Biochemist: This site on a CinA family protein from Chloroflexota is crowded with arginine and glutamate. How does a minibinder grip a surface that water already solvates so well?

The target is: MTSLEERIVAGYTARGLTLALAETDTGGLAGYRITNVPGSSKVFLGSVVAYSNRVKVAVLGVPDTLLRAHGAVSAECALAMAEAVRRLLGADVGVAATGIAGPTGGTAEKPVGTVFVAISRAGERRAERRTLSGDRLAVRAAFAEAMLRLAAGVLDG

The starting binder is: MVRFKMIVYDEDGNRFTRTLTYPDDDDLGLYAIGNYLLIKYDGLLYIYDEDENGDLDPIAILEVDDDDDEDDIRDYIRRYFPEEFPDFDLVRLR

Folding the sequences together gives this model.
Amino acid sequence: MTSLEERIVAGYTARGLTLALAETDTGGLAGYRITNVPGSSKVFLGSVVAYSNRVKVAVLGVPDTLLRAHGAVSAECALAMAEAVRRLLGADVGVAATGIAGPTGGTAEKPVGTVFVAISRAGERRAERRTLSGDRLAVRAAFAEAMLRLAAGVLDG
Amino acid sequence: MVRFKMIVYDEDGNRFTRTLTYPDDDDLGLYAIGNYLLIKYDGLLYIYDEDENGDLDPIAILEVDDDDDEDDIRDYIRRYFPEEFPDFDLVRLR
């Protein structure tokens, strides 16, 4: 059985690609999963856990004007974070997620479990919304899974 | 000018709307899939879920080429959003 993170490490190694993550509600869980794989240091440069908007601005350089205009849980913020962490760490691929893990903070339009995940690499910049189910821990795990699926998608080309 | 209202949430979860304004020129592409509005402009394709009041809820952003046509957009939707749009009819609005 080959885990998603094993596929990422093997596939990125084979292609000479590196990966950087910008995490929020996952708290480092996506990076944790990758680092469980022996040899991950060849691929994974690191995660920035930008839990607060202050860190998104101060560390990643997400413009404060973007956060005021679109909010942190937005496609625009996720894309900016993916681009920023890719550039900051000098990776080939940047992946980010920003969302609402709950149990509070949701609305009718953006319920608990809403996440925007984004990818930035040569020839591909996109962000997409997902709505995931479960309690806080399940939602956080699902956010990390969504990030890793996006990173693994690079290997399908 | 073409104007839309977009739903925005601040960091505390408060909902408000922001006006999106685009020049009414040849570079603006507007499309629909059911209740979803797609706006192509300046190298980006935005996907919004449109509510009954016409307020736009952001779903996705993609980098695209200025020369991409409707068939290219269909290919992007099939490639990147197969679960969200497993079967769809893309309608050009402009």

Structural biologist: It has to repay the cost of displacing that water. Every structure and outcome here comes from computing the complex and rating its interface, not from measurement. Each variant is built on and compared with the reference, the best design so far.

Biochemist: What do E11R, I59F and I61L do together?

Structural biologist: Predicted binding is stronger, and this becomes the reference. Binder strand residues 59 and 61 keep their backbone hydrogen bonds to target R129 and A127, while leucine adds target L79 to the packing against A75 and E76. Binder loop residue 11 gives up its bond to target N53. Better nonpolar packing may explain the gain, but no substitution is isolated.

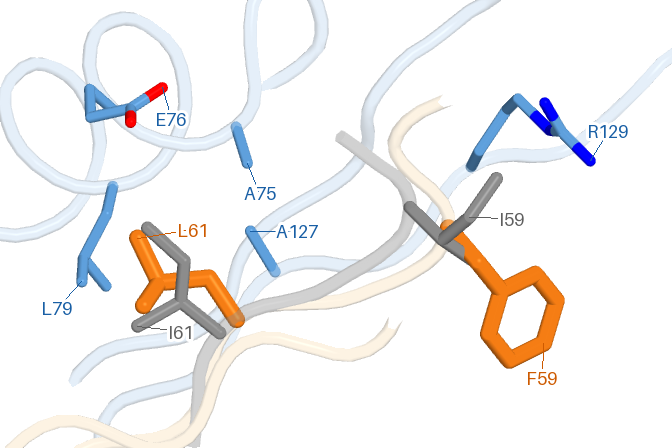
I61L and I59F near target A75, E76, L79, A127 and R129, with old side chains gray, new ones orange and target residues blue. Throughout, dashed lines are the polar contacts of just the one model drawn; the text goes by what most predictions agree on, which may be fewer bonds.

Biochemist: And D10W, R11I and F59Q?

Structural biologist: Predicted affinity falls sharply. Binder D10 and R11 only graze the target in the reference, and F59 pairs with target R129. The variant cannot be placed reliably, so contacts offer no explanation.

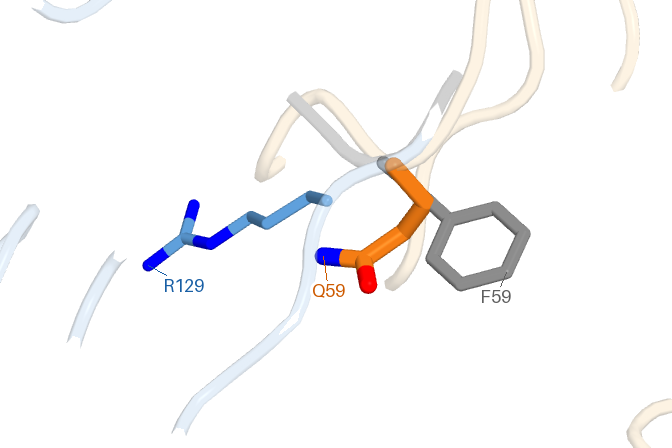
F59Q beside target R129.

Biochemist: What about F81A alone?

Structural biologist: The modelled interaction gets weaker. This loop phenylalanine rests against target E128, whereas alanine, probably too short, makes no lasting contact.

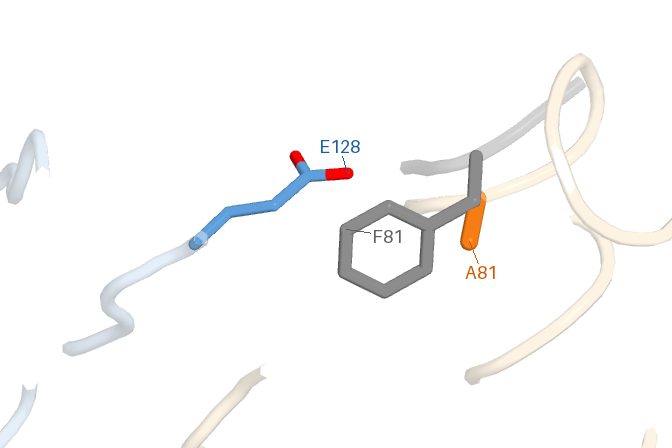
F81A beside target E128.

Biochemist: How does Y9I fare, in the first strand?

Structural biologist: Predicted affinity is lower. Tyrosine lies against target V73, while isoleucine only brushes G71, V73 and I100. The longer aromatic side chain seems to fill this space better.

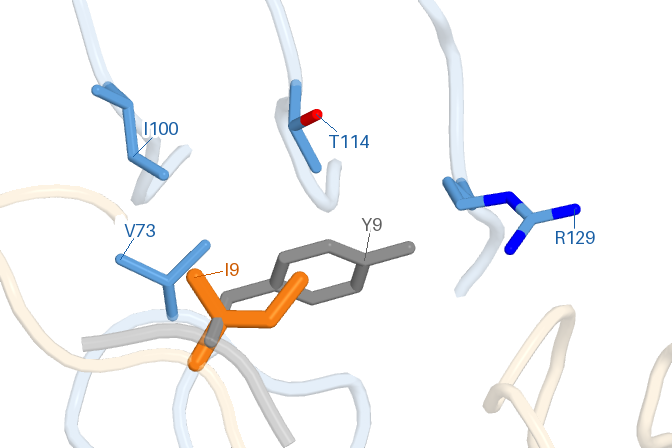
Y9I among target V73, I100, T114 and R129.

Biochemist: What happens with L44W, in the fifth strand?

Structural biologist: Predicted affinity rises, and W44 is carried forward. Leucine has no consistent partner, but tryptophan reaches target L79 and R125. Its broad ring suits both a leucine and an arginine's hydrocarbon stem, apparently outweighing a lost hydrogen bond from binder Y46 to target E76.

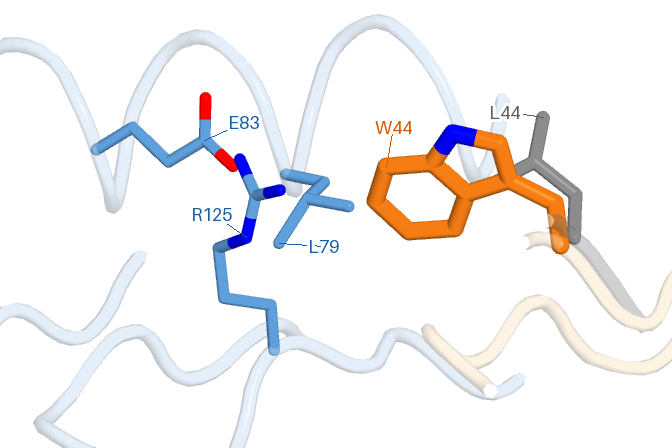
L44W with target L79, E83 and R125.

Biochemist: And F16Y, in the second strand?

Structural biologist: Predicted binding is about the same. Neither ring engages the target steadily, and the reference keeps phenylalanine.

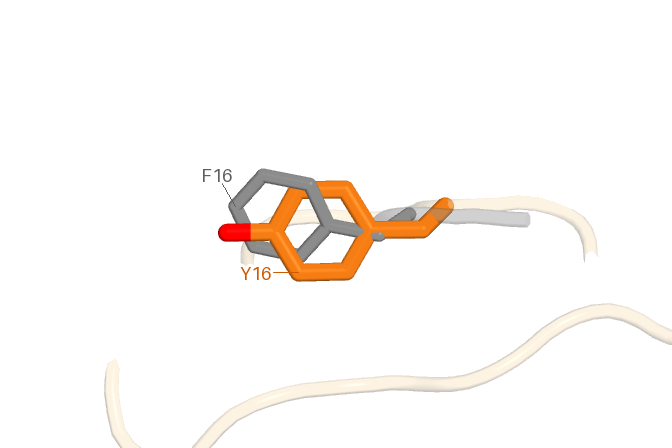
F16Y, with no target residue near enough to draw.

Biochemist: What does F81K do?

Structural biologist: Predicted binding is weaker. Lysine replaces the ring's packing against target E128 with a salt bridge. An ion pair competing with water may be worth less than the nonpolar contact it displaces.

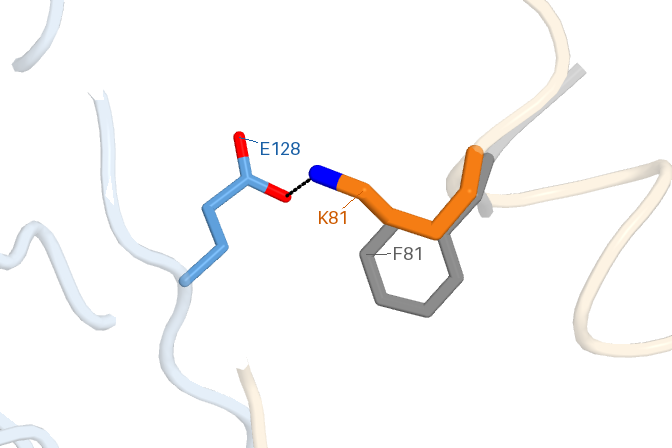
F81K beside target E128.

Biochemist: Suppose V8R, F16Y and E63M come together?

Structural biologist: That variant is far inferior by the score. In the reference, binder V8 touches target H70, and binder E63, in the sixth strand, forms a salt bridge with target R125. Methionine cannot supply that charge, but without a trustworthy structure the cause stays uncertain.

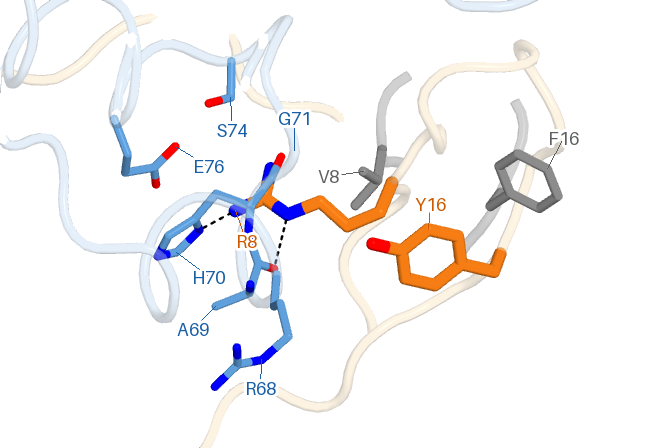
V8R and F16Y near target R68, A69, H70, G71, S74 and E76.

Biochemist: How about V8R with R18N and D42N?

Structural biologist: Predicted affinity is higher, and all three enter the reference. Where valine simply rests against target H70, arginine also hydrogen-bonds to it and reaches target E76 for a salt bridge. In the binder's second strand, R18 only skims target A69, but asparagine bonds to its backbone. Binder loop residue 42 has no regular partner either way.

Binder Y9 also gains backbone bonds to target A72 and V73, and binder F16 now meets target G71. The first two strands seem better seated, though no single substitution can take the credit.

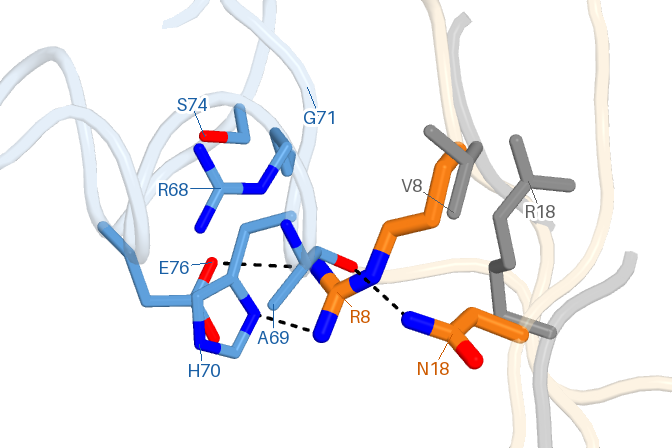
V8R and R18N near target R68, A69, H70, G71, S74 and E76.

Biochemist: What comes of F16Y with D55L?

Structural biologist: The modelled interaction gets stronger, and both are kept. Phenylalanine leans on target G71, whereas tyrosine hydrogen-bonds to the backbone of target R68 and G71. Binder D12 gains a backbone bond to target K110.

F16Y alone makes no difference in the earlier setting, so perhaps its hydroxyl helps only once the ring sits close to the target. Binder strand residue 55 stays out of steady contact, but an indirect contribution remains possible.

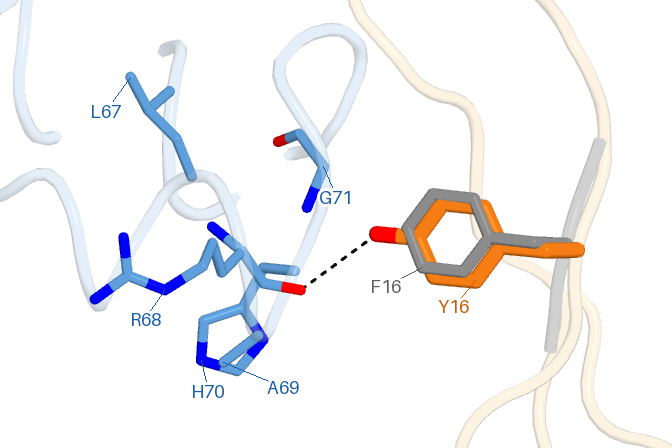
F16Y beside target L67, R68, A69, H70 and G71.

Biochemist: And E63R?

Structural biologist: Predicted affinity is much lower. The backbone bond to target R125 survives, but the salt bridge gives way to two neighbouring positive charges, making repulsion the likely cause. Farther off, binder D12 and R15 lose their backbone bonds to target K110 and E109.

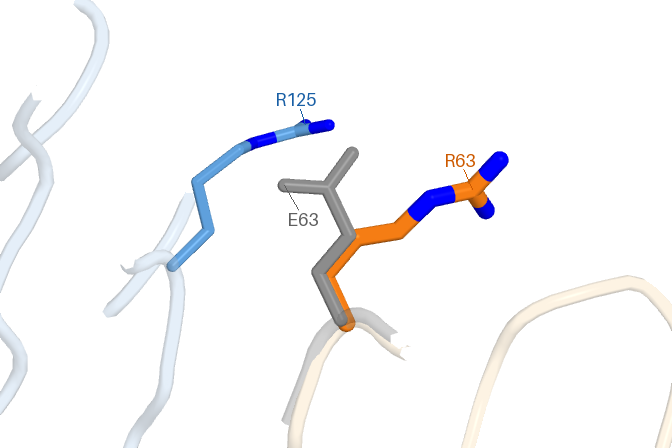
E63R beside target R125.

Biochemist: What do L61H, E63Y and E84D do?

Structural biologist: Predicted binding is far weaker. In the reference, binder L61 nestles against target A75, E76 and L79, while binder E63 and loop residue E84 form salt bridges with target R125 and R130. Histidine is more polar, tyrosine lacks the charge and aspartate has less reach. Any of these might matter, but the modelled arrangement is too uncertain to tell.

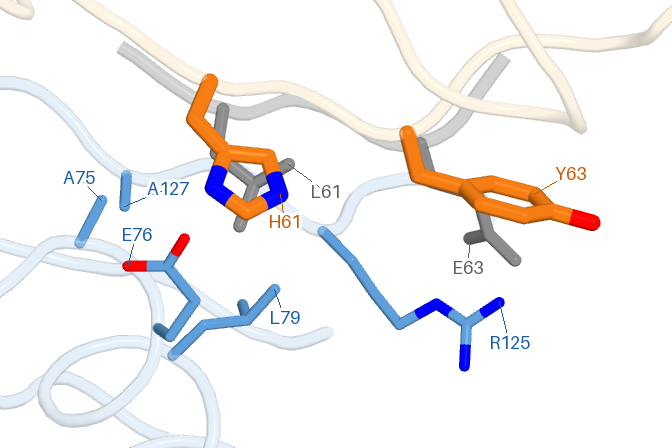
L61H and E63Y near target A75, E76, L79, R125 and A127.

Biochemist: How does L61Q fare by itself?

Structural biologist: Predicted affinity falls steeply. Glutamine keeps the backbone bond to target A127 and still touches A75 and L79, but no longer E76. Binder Y9 also loses its bonds to target A72 and V73 and its packing against P111. A polar amide probably fits this largely nonpolar spot poorly, with effects that spread across the interface.

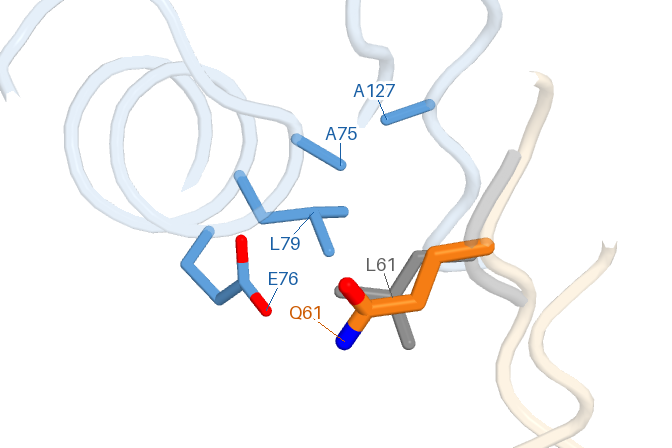
L61Q among target A75, E76, L79 and A127.

Biochemist: What about R11Q, W44E and F59Q?

Structural biologist: The modelled interaction gets much weaker. By now binder R11 bonds to the backbone of target Y51 and lies against Y51, N53 and A72, whereas glutamine engages only N53. Glutamate at 44 gives up tryptophan's contacts with target L79 and R125, and binder Q59 retains only the backbone bond to target R129. Lost packing seems to outweigh the added hydrogen bonds, although the three effects cannot be separated.

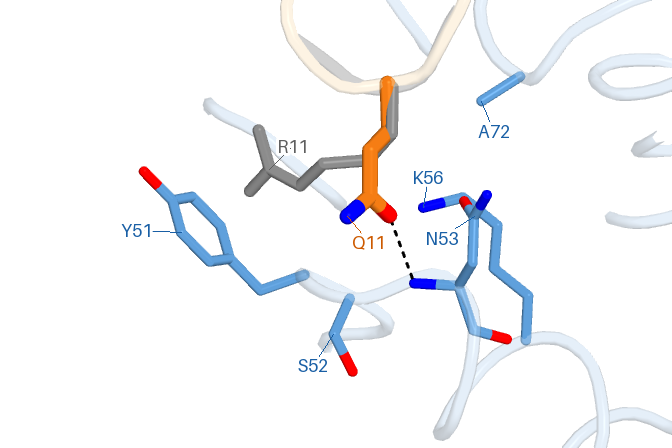
R11Q near target Y51, S52, N53, K56 and A72.

Biochemist: And R11Q with G13Y and E63M?

Structural biologist: By the score, this is greatly inferior. Binder Q11 hardly reaches target N53, and M63 keeps its backbone pairing with target R125 but loses the salt bridge. Tyrosine at 13, in the second strand, settles against target I100 and G105, where glycine makes only glancing contacts. That apparently fails to offset the losses, which include the polar links from binder R8 to target H70 and E76.

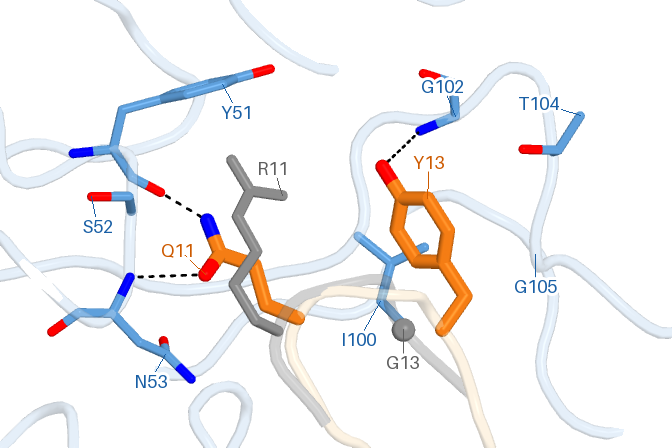
R11Q and G13Y near target Y51, N53, I100 and G105.

Biochemist: What happens with R15E and R79Y?

Structural biologist: Predicted binding is much weaker. Binder R15 pairs its backbone with target E109. Glutamate bonds to target T107 instead and puts a negative charge near E109. In the binder's helix, tyrosine at 79 removes a positive charge near target R121 but finds no stable partner. The new repulsion and lost pairing plausibly dominate, though neither substitution appears alone.

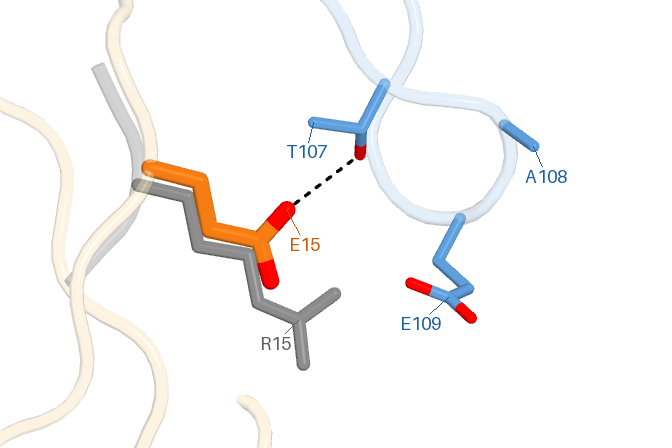
R15E beside target T107, A108 and E109.

Biochemist: How about L62A and F81L?

Structural biologist: Predicted affinity is essentially unchanged, so the reference stays. Alanine at strand position 62 still touches target R126, as leucine does. Leucine at 81 only brushes target E128, where phenylalanine rests against it. It may preserve nonpolar bulk that alanine and lysine do not, but the contacts do not fully explain this tolerance.

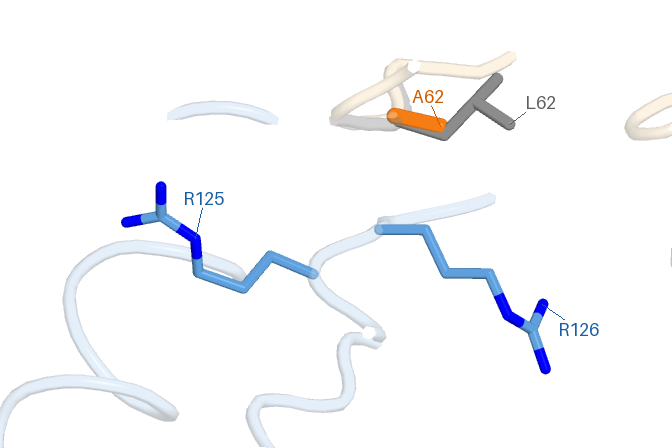
L62A beside target R125 and R126.

Biochemist: Which design is best overall?

Structural biologist: The one carrying V8R, E11R, F16Y, R18N, D42N, L44W, D55L, I59F and I61L. Its predicted binding is far stronger than the starting binder's, and its interface is modelled with confidence.

Its sequence is: MVRFKMIRYDRDGNRYTNTLTYPDDDDLGLYAIGNYLLIKYNGWLYIYDEDENGLLDPFALLEVDDDDDEDDIRDYIRRYFPEEFPDFDLVRLR

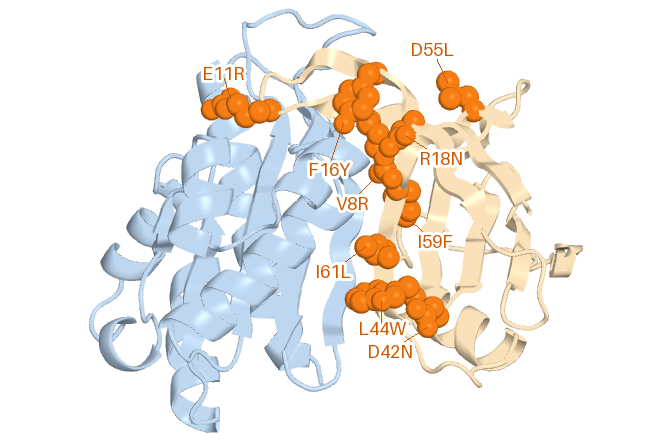
The final complex, with the target pale blue, the binder pale orange and side chains that differ from the start as orange spheres.

Biochemist: So what does this target want from a binder?

Structural biologist: The predictions favor two areas of backbone pairing, each supported by suitable side chains. In one, binder residues 59, 61 and 63 run along target R129, A127 and R125. The clearest preferences there are nonpolar leucine at 61, acidic glutamate at 63 and a broad tryptophan at 44 covering target L79 and R125. Position 81 appears to want nonpolar bulk, while 62 seems to tolerate a small residue.

In the other, binder residues 9 and 15 pair with target A72, V73 and E109, and aromatic tyrosine is preferred to isoleucine at 9. Arginines at 8 and 11, tyrosine at 16 and asparagine at 18 supply hydrogen bonds around them, though their support comes from combined substitutions.

The predictions argue against a polar residue at 61, alanine or lysine at 81, a positive charge facing target R125 and, less certainly, a negative one facing target E109. Even on this charged surface, they favor adding polar contacts while keeping the nonpolar packing intact.